# Mutating a minibinder against a MarR-family regulator

The target was a MarR-family DNA-binding transcriptional regulator from unclassified Hyphomicrobiales.

Target sequence: MAKGLDLTDTPAFLLLLAANLMARPFADTLGRKHDLTLAEWRCMMVLASKSGLANIDVAEASGVDVMTASRALRRLARHGRLERRLDPADKRRMVGTLTQKGLQLYRTIAVSAEQRLEMLLTDLSARDRAELSRYLRAIIGRLR

Starting binder: MTEDERRIVRKLLRGELPDDEDMRLIERLRDESDDPVVRALMRIVTGDEPFSAAAFRELIRRLE

A model of the two together, with the target as the first chain:
């Protein structure tokens, strides 16, 4: 008698499992070394990629809810890692930009994060990694 | 909309960061507002529904 569908072997479950396994030890290191939460790090990555975003845009790009993003951005600002100003393109709204302190911290963490990612993906060729990213972007595109 | 609802919606639209009192108000409005558009907006804000900038802007437009 054949077994039914094993949902733990689906791409969806494997994606969640891989993300959780990667995130936990990284989050602990961020807290100990930098007084930084994983939510704050996600917001920093988004703002390093595109500066001058409102909290709703940071939330959408990082995949966290607006309240989580807002708390993270407030904490980043309290630590001098984020500054806020009126959007020069739309003075009705506030946007955030990493400060020089925030950018320096981002670059420090990014070096070690990139090294950990390389070790994690060592068995995947450059082409495999590009295709993995393409598949993930397709999924993200359908969910947005 | 009530005065509290207008204040929170304006704050979110302007990209101002909610403080702790605002966050308690957002959660209360999510659960208790008489305006179903306000409730829907706050569910997106709190993460009870998936966030979409398009959905956020649409709900804001309905509230003026």
């Amino acid at each position: 008698m054949a077994k039914g569908l094993d949902l733990t072997d689906t791409p969806a479950f494997l994606l969640l499992l891989a993300a959780n396994l990667m995130a936990r030890p990284f989050a602990d290191t961020l807290g100990r070394k930098h007084d930084l939460t994983l939510a704050e790090w996600r917001c920093m990555m988004v703002l390093a990629s595109k500066s001058g975003l409102a909290n709703i845009d940071v939330a959408e790009a990082s995949g966290v809810d607006v309240m989580t993003a807002s708390r993270a951005l407030r904490r980043l600002a309290r630590h001098g890692r984020l500054e806020r100003r009126l959007d020069p393109a739309d003075k009705r709204r506030m946007v955030g930009t990493l400060t020089q302190k925030g950018l320096q911290l981002y670059r420090t963490i990014a070096v070690s994060a990139e090294q950990r990612l390389e070790m994690l993906l060592t068995d995947l060729s450059a082409r495999d990694r590009a295709e993995l990213s393409r598949y993930l972007r397709a999924i993200i595109g359908r969910l947005r | 909309m009530t005065e509290d609802e207008r204040r929170i919606v304006r704050k979110l639209l302007r990209g101002e960061l909610p403080d702790d009192e605002d966050m308690r108000l957002i959660e209360r409005l999510r659960d208790e507002s008489d305006d179903p558009v306000v409730r829907a907006l706050m569910r997106i804000v709190t993460g009870d529904e998936p966030f979409s900038a398009a959905a956020f802007r649409e709900l804001i437009r309905r509230l003026e």

All structures and binding effects described here were computed, not measured.

## The first loop and the helices

The first variant combined L17Y and T46K. Binder Leu17, in the first loop, lay against target Asn55, Ser70, Leu73, Arg74 and Arg84, while binder Thr46, in helix 3, touched target Met67. Predicted binding was far weaker than for the starting design, which remained the parent. No reliable pose emerged. Tyrosine may have crowded an enclosed site, but the lysine could also have been responsible.

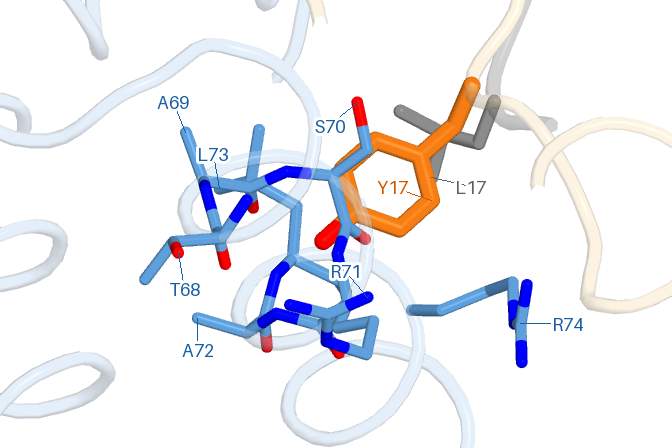
L17Y overlaid on the parent's pose, with the old side chain gray, the new one orange and target Thr68 through Arg74 blue. Only one of the repeated predictions is pictured each time, with dashes for its possible hydrogen bonds; the text follows the consensus of the predictions, so the two can differ.

F56M replaced a helix 4 phenylalanine that rested on target Ile56. The mutation was predicted to stabilize the complex and was carried forward. Methionine reached both Ile56 and Val66 of the target, although binder Pro18 lost its backbone hydrogen bond to target Arg74. A flexible chain probably fitted these branched hydrophobic residues better than a rigid ring.

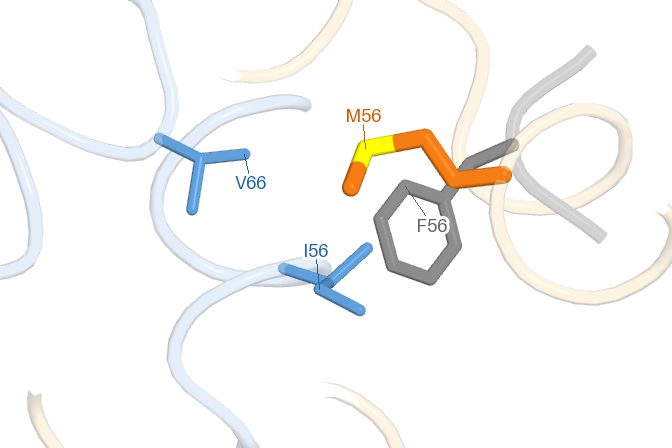
F56M beside target Ile56 and Val66.

In helix 2, M23F changed a methionine that contacted target Met67, Ser70 and Arg71. This variant ranked worse than the parent. Phenylalanine touched the same residues, so the contacts do not explain the loss.

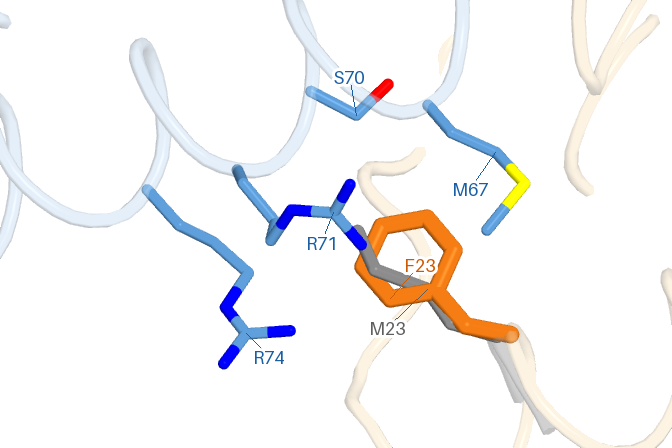
M23F with target Met67, Ser70, Arg71 and Arg74.

M23L revisited that methionine alongside A53I in helix 4, where alanine touched target Glu60 and hydrogen-bonded to it through the backbone. The pair was far inferior by the score. Leucine kept target Met67 and Arg71 but lost Ser70, as did binder Leu17. Isoleucine met target Ile56 and Glu60 without the hydrogen bond. These losses may have outweighed the return of binder Pro18's bond to target Arg74.

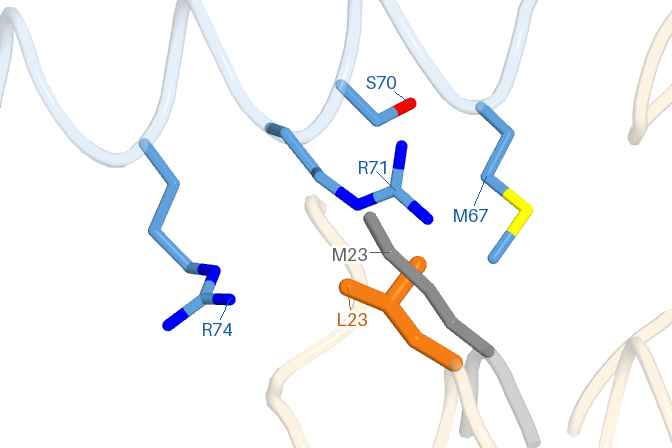
M23L facing target Met67, Ser70, Arg71 and Arg74.

V45Y altered a helix 3 valine that leaned on target Val66 and formed backbone-to-backbone hydrogen bonds with Val66 and Met67. It was predicted to destabilize the complex greatly. Tyrosine found no lasting partner, and binder Pro18 and Thr46 came away from target Ser70 and Met67, respectively. The large ring probably kept the backbones from approaching closely.

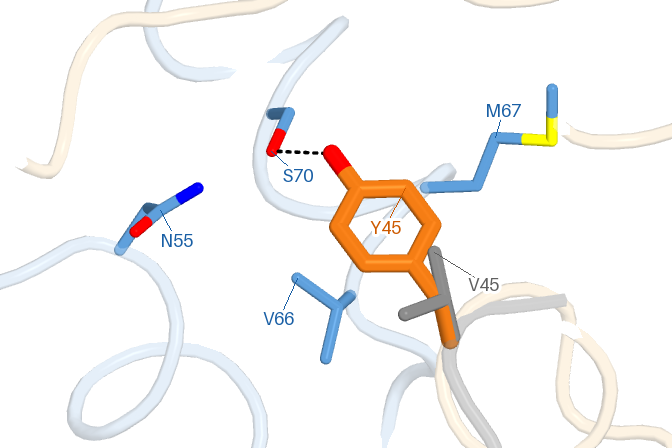
V45Y near target Asn55, Val66, Met67 and Ser70.

## Around the target's charged residues

D20L replaced the helix 2 aspartate that formed a salt bridge with target Arg74. The variant was predicted to bind far more weakly, and it could not be placed with confidence. Leucine is similar in size but uncharged, which suggests that the charge pairing mattered.

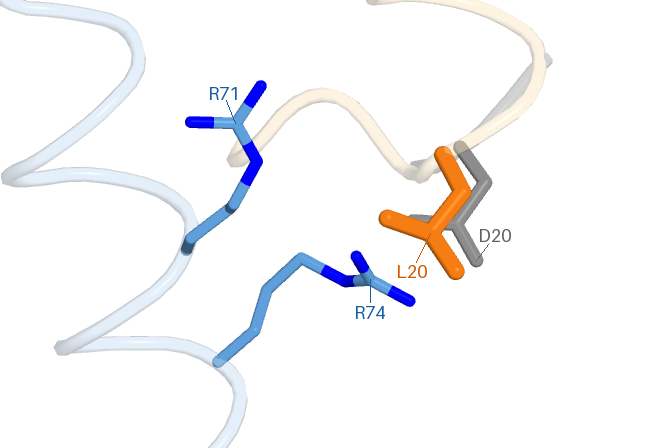
D20L superimposed on the parent's pose, with target Arg71 and Arg74.

L17E put a carboxylate in place of the loop leucine nestled among target Asn55, Ser70, Leu73, Arg74 and Arg84. It ranked far worse and gave no dependable pose. Despite the nearby arginines, this site probably needs a nonpolar occupant: arginine has a hydrocarbon stem, and pulling a charge out of water is costly.

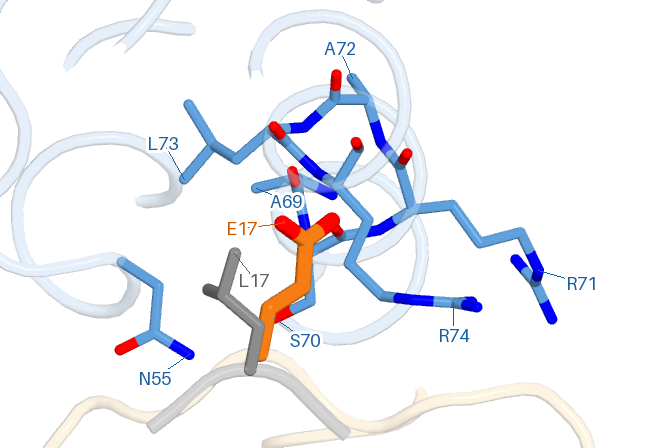
L17E on the parent's pose, with target Asn55 and Ala69 through Arg74.

R14Y and R57H came together. Binder Arg14, in helix 1, shared a backbone hydrogen bond with target Met94. Binder Arg57, in helix 4, formed a salt bridge with target Asp57 while lying near the like charge of target Arg93. Predicted binding was weaker. Tyrosine kept the backbone bond, touched target Arg92 and Arg93 and hydrogen-bonded to Arg92, and binder Pro18 regained its bond to target Arg74. Histidine only grazed target Ile56, so the lost salt bridge may have cost more than those additions supplied.

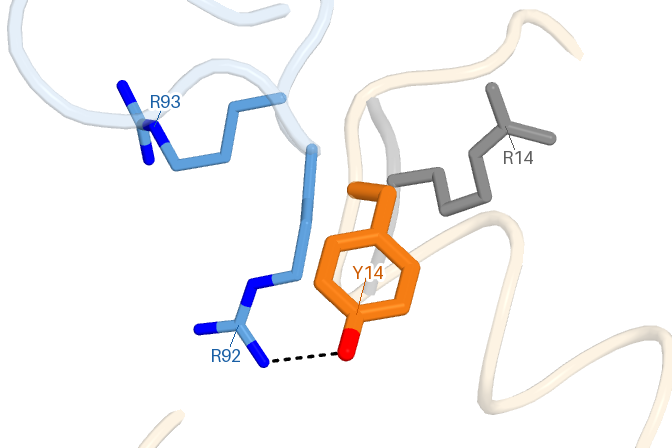
R14Y beside target Arg92 and Arg93.

A53E changed the helix 4 alanine whose backbone bonded to target Glu60. By the score, it was inferior to the parent. The bond disappeared and the new glutamate sat close to Glu60, where the negative charges probably repelled each other.

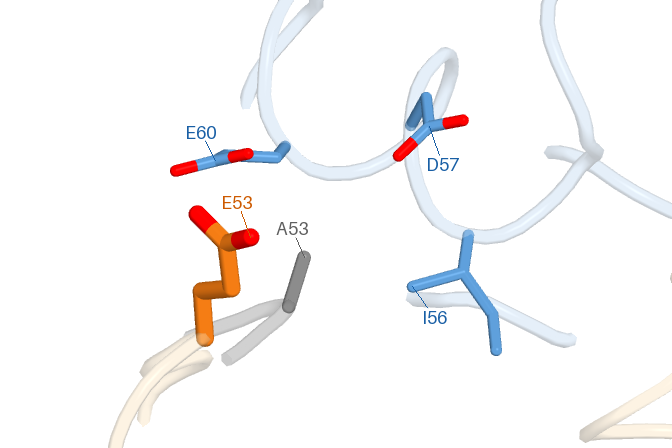
A53E with target Ile56, Asp57 and Glu60.

G15Y and D20Q replaced a loop glycine that brushed target Asn55, Arg84 and Met94, and the aspartate paired with target Arg74. Together they were predicted to destabilize the complex severely, and the binding mode was uncertain. Removing the charge may have sufficed, as D20L suggested, though tyrosine could also have strained the loop.

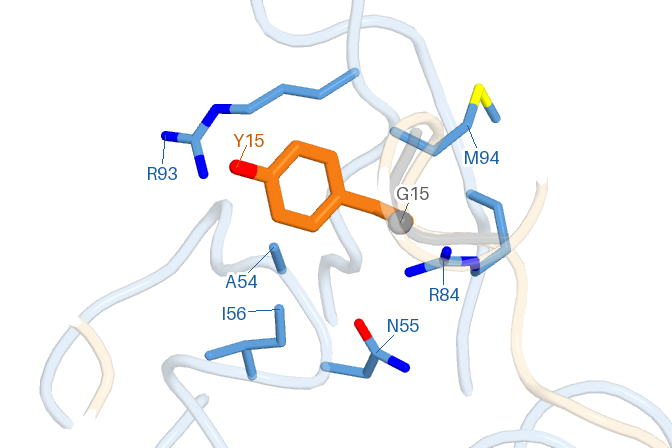
G15Y overlaid on the parent's pose, with target Ala54, Asn55, Ile56, Arg84, Arg93 and Met94.

I26V shortened a helix 2 isoleucine in marginal contact with target Met67, while A53L enlarged the alanine against target Glu60. This variant ranked far worse, with no trustworthy pose to inspect. Limited room at binder position 53 would fit all three replacements tried there, but an effect of I26V cannot be excluded.

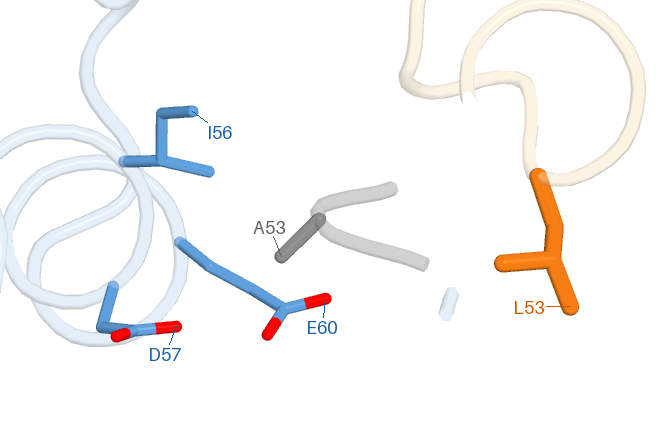
A53L on the parent's pose, near target Ile56, Asp57 and Glu60.

L17F and R57K changed the loop leucine lying against target Leu73 and its neighbours, and the arginine paired with target Asp57. Predicted binding was much weaker, and no convincing pose was found. Lysine preserves the positive charge, making the bulkier ring the likelier cause, although neither mutation was tested alone.

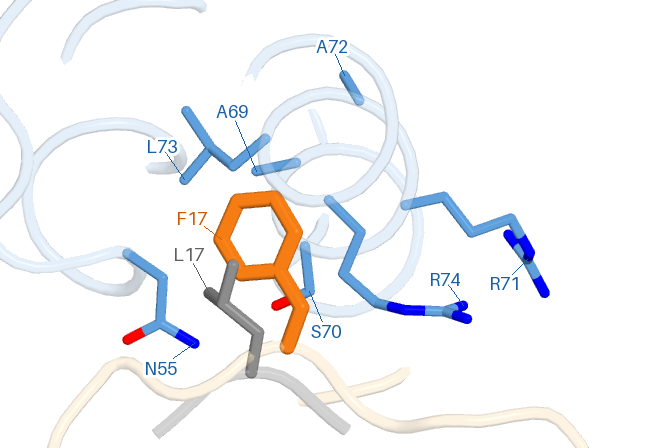
L17F superimposed on the parent's pose, with target Asn55 and Ala69 through Arg74.

## The surface around target Val66 and Met67

P18Y replaced a loop proline resting on target Ser70, and V45I extended the valine whose backbone bonded to target Val66 and Met67. The variant was predicted to bind more tightly and became the parent. Tyrosine touched target Val66 and Ser70, with a backbone bond to Arg74. Isoleucine preserved the valine's contacts and added packing against target Met67. Elsewhere, binder Leu12 met target Ile56, and binder Glu16 gained a backbone bond to target Asn55. Fuller coverage of the hydrophobic surface probably helped, though the credit belongs to the pair.

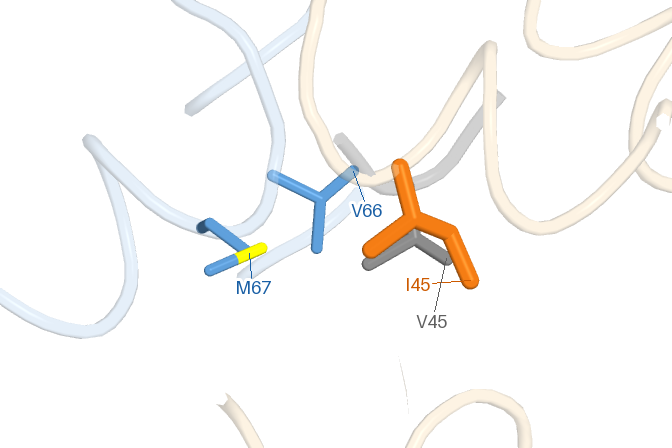
V45I beside target Val66 and Met67.

L13A trimmed a helix 1 leucine that scarcely reached target Arg93, and F51V shrank a loop phenylalanine lying across target Ile56, Glu60 and Val66. The result was superior by the score, and both mutations were kept. Binder Ala13 remained peripheral, while Val51 contacted target Ala59 and Glu60. Binder Ala53 and Arg57 settled against target Ile56, with Ala53 also bonding to target Glu60. Binder Tyr18 and Ile26 lost target Ser70 and Met67, respectively. The smaller valine may have let helix 4 sit closer, but its effect was not isolated.

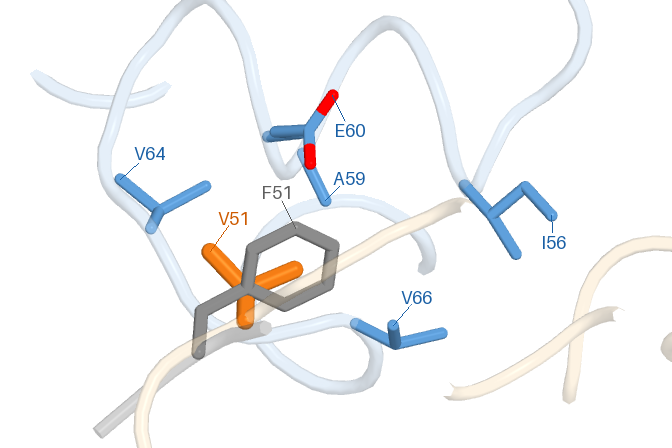
F51V among target Ile56, Ala59, Glu60, Val64 and Val66.

M23W and I45R replaced the methionine now touching target Met67 and Arg71, and the isoleucine held against target Val66 and Met67. The variant was predicted to bind much more weakly and had no reliable placement. Either large side chain could have caused crowding, and arginine also brought a charge to a nonpolar patch.

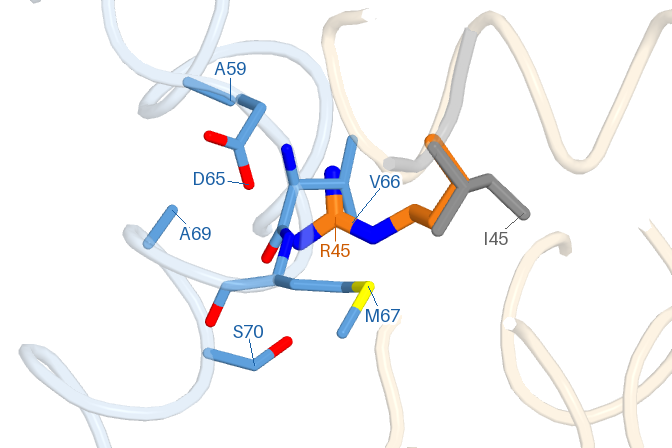
I45R on the parent's pose, with target Ala59, Asp65, Val66, Met67, Ala69 and Ser70.

L17A and M23I changed the leucine surrounded by target Asn55, Ser70, Leu73, Arg74 and Arg84, and that same methionine. The pair ranked far worse. Alanine only skimmed target Arg74, and isoleucine made no persistent contact. Binder Arg14 and Glu16 lost their backbone bonds, while binder Ala13 engaged target Arg93 and Met94, and binder Tyr18 moved from target Val66 to Met67. The binder seems to have slipped once these two positions stopped holding it.

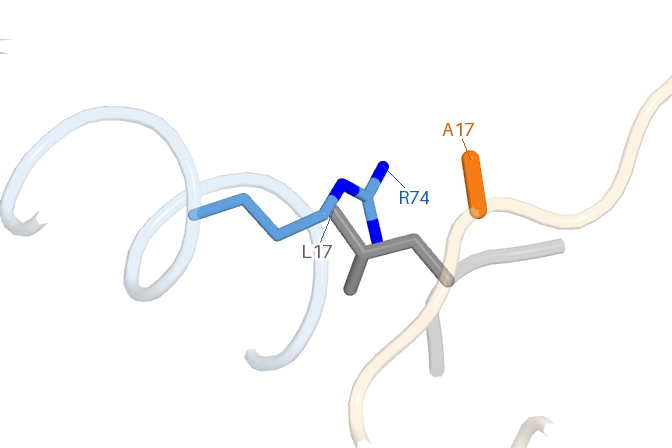
L17A near target Arg74, with the parent binder laid onto the variant's pose.

## The interface as a whole

The best design carried L13A, P18Y, V45I, F51V and F56M. It ranked far better than the start, with a confidently predicted interface.

Final binder: MTEDERRIVRKLARGELYDDEDMRLIERLRDESDDPVVRALMRIITGDEPVSAAAMRELIRRLE

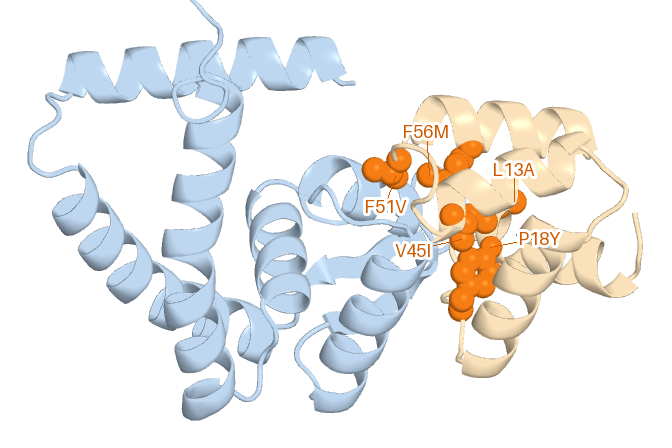
The final complex, with the target pale blue, the binder pale orange and side chains that differ from the start as orange spheres.

The predictions favor a binder with leucine at position 17, fitted against target Leu73 and its polar neighbours, and aspartate at 20, paired with target Arg74. Over target Ile56, Val66 and Met67, they favor flexible methionines at binder positions 23 and 56, and a compact branched residue at 45 that preserves the backbone hydrogen bonds. Isoleucine did best there, in combination with binder Tyr18. Near target Glu60, they favor alanine at binder position 53 and, on evidence from paired mutations, valine at 51 and an arginine at 57 that reaches target Asp57.

The predictions argue against negative charge at binder positions 17 and 53, loss of the charge at 20, and aromatic rings at 23 or 45. Less certainly, because other mutations accompanied them, they also disfavor resizing Leu17 or adding hydrophobic bulk at 15 or 53.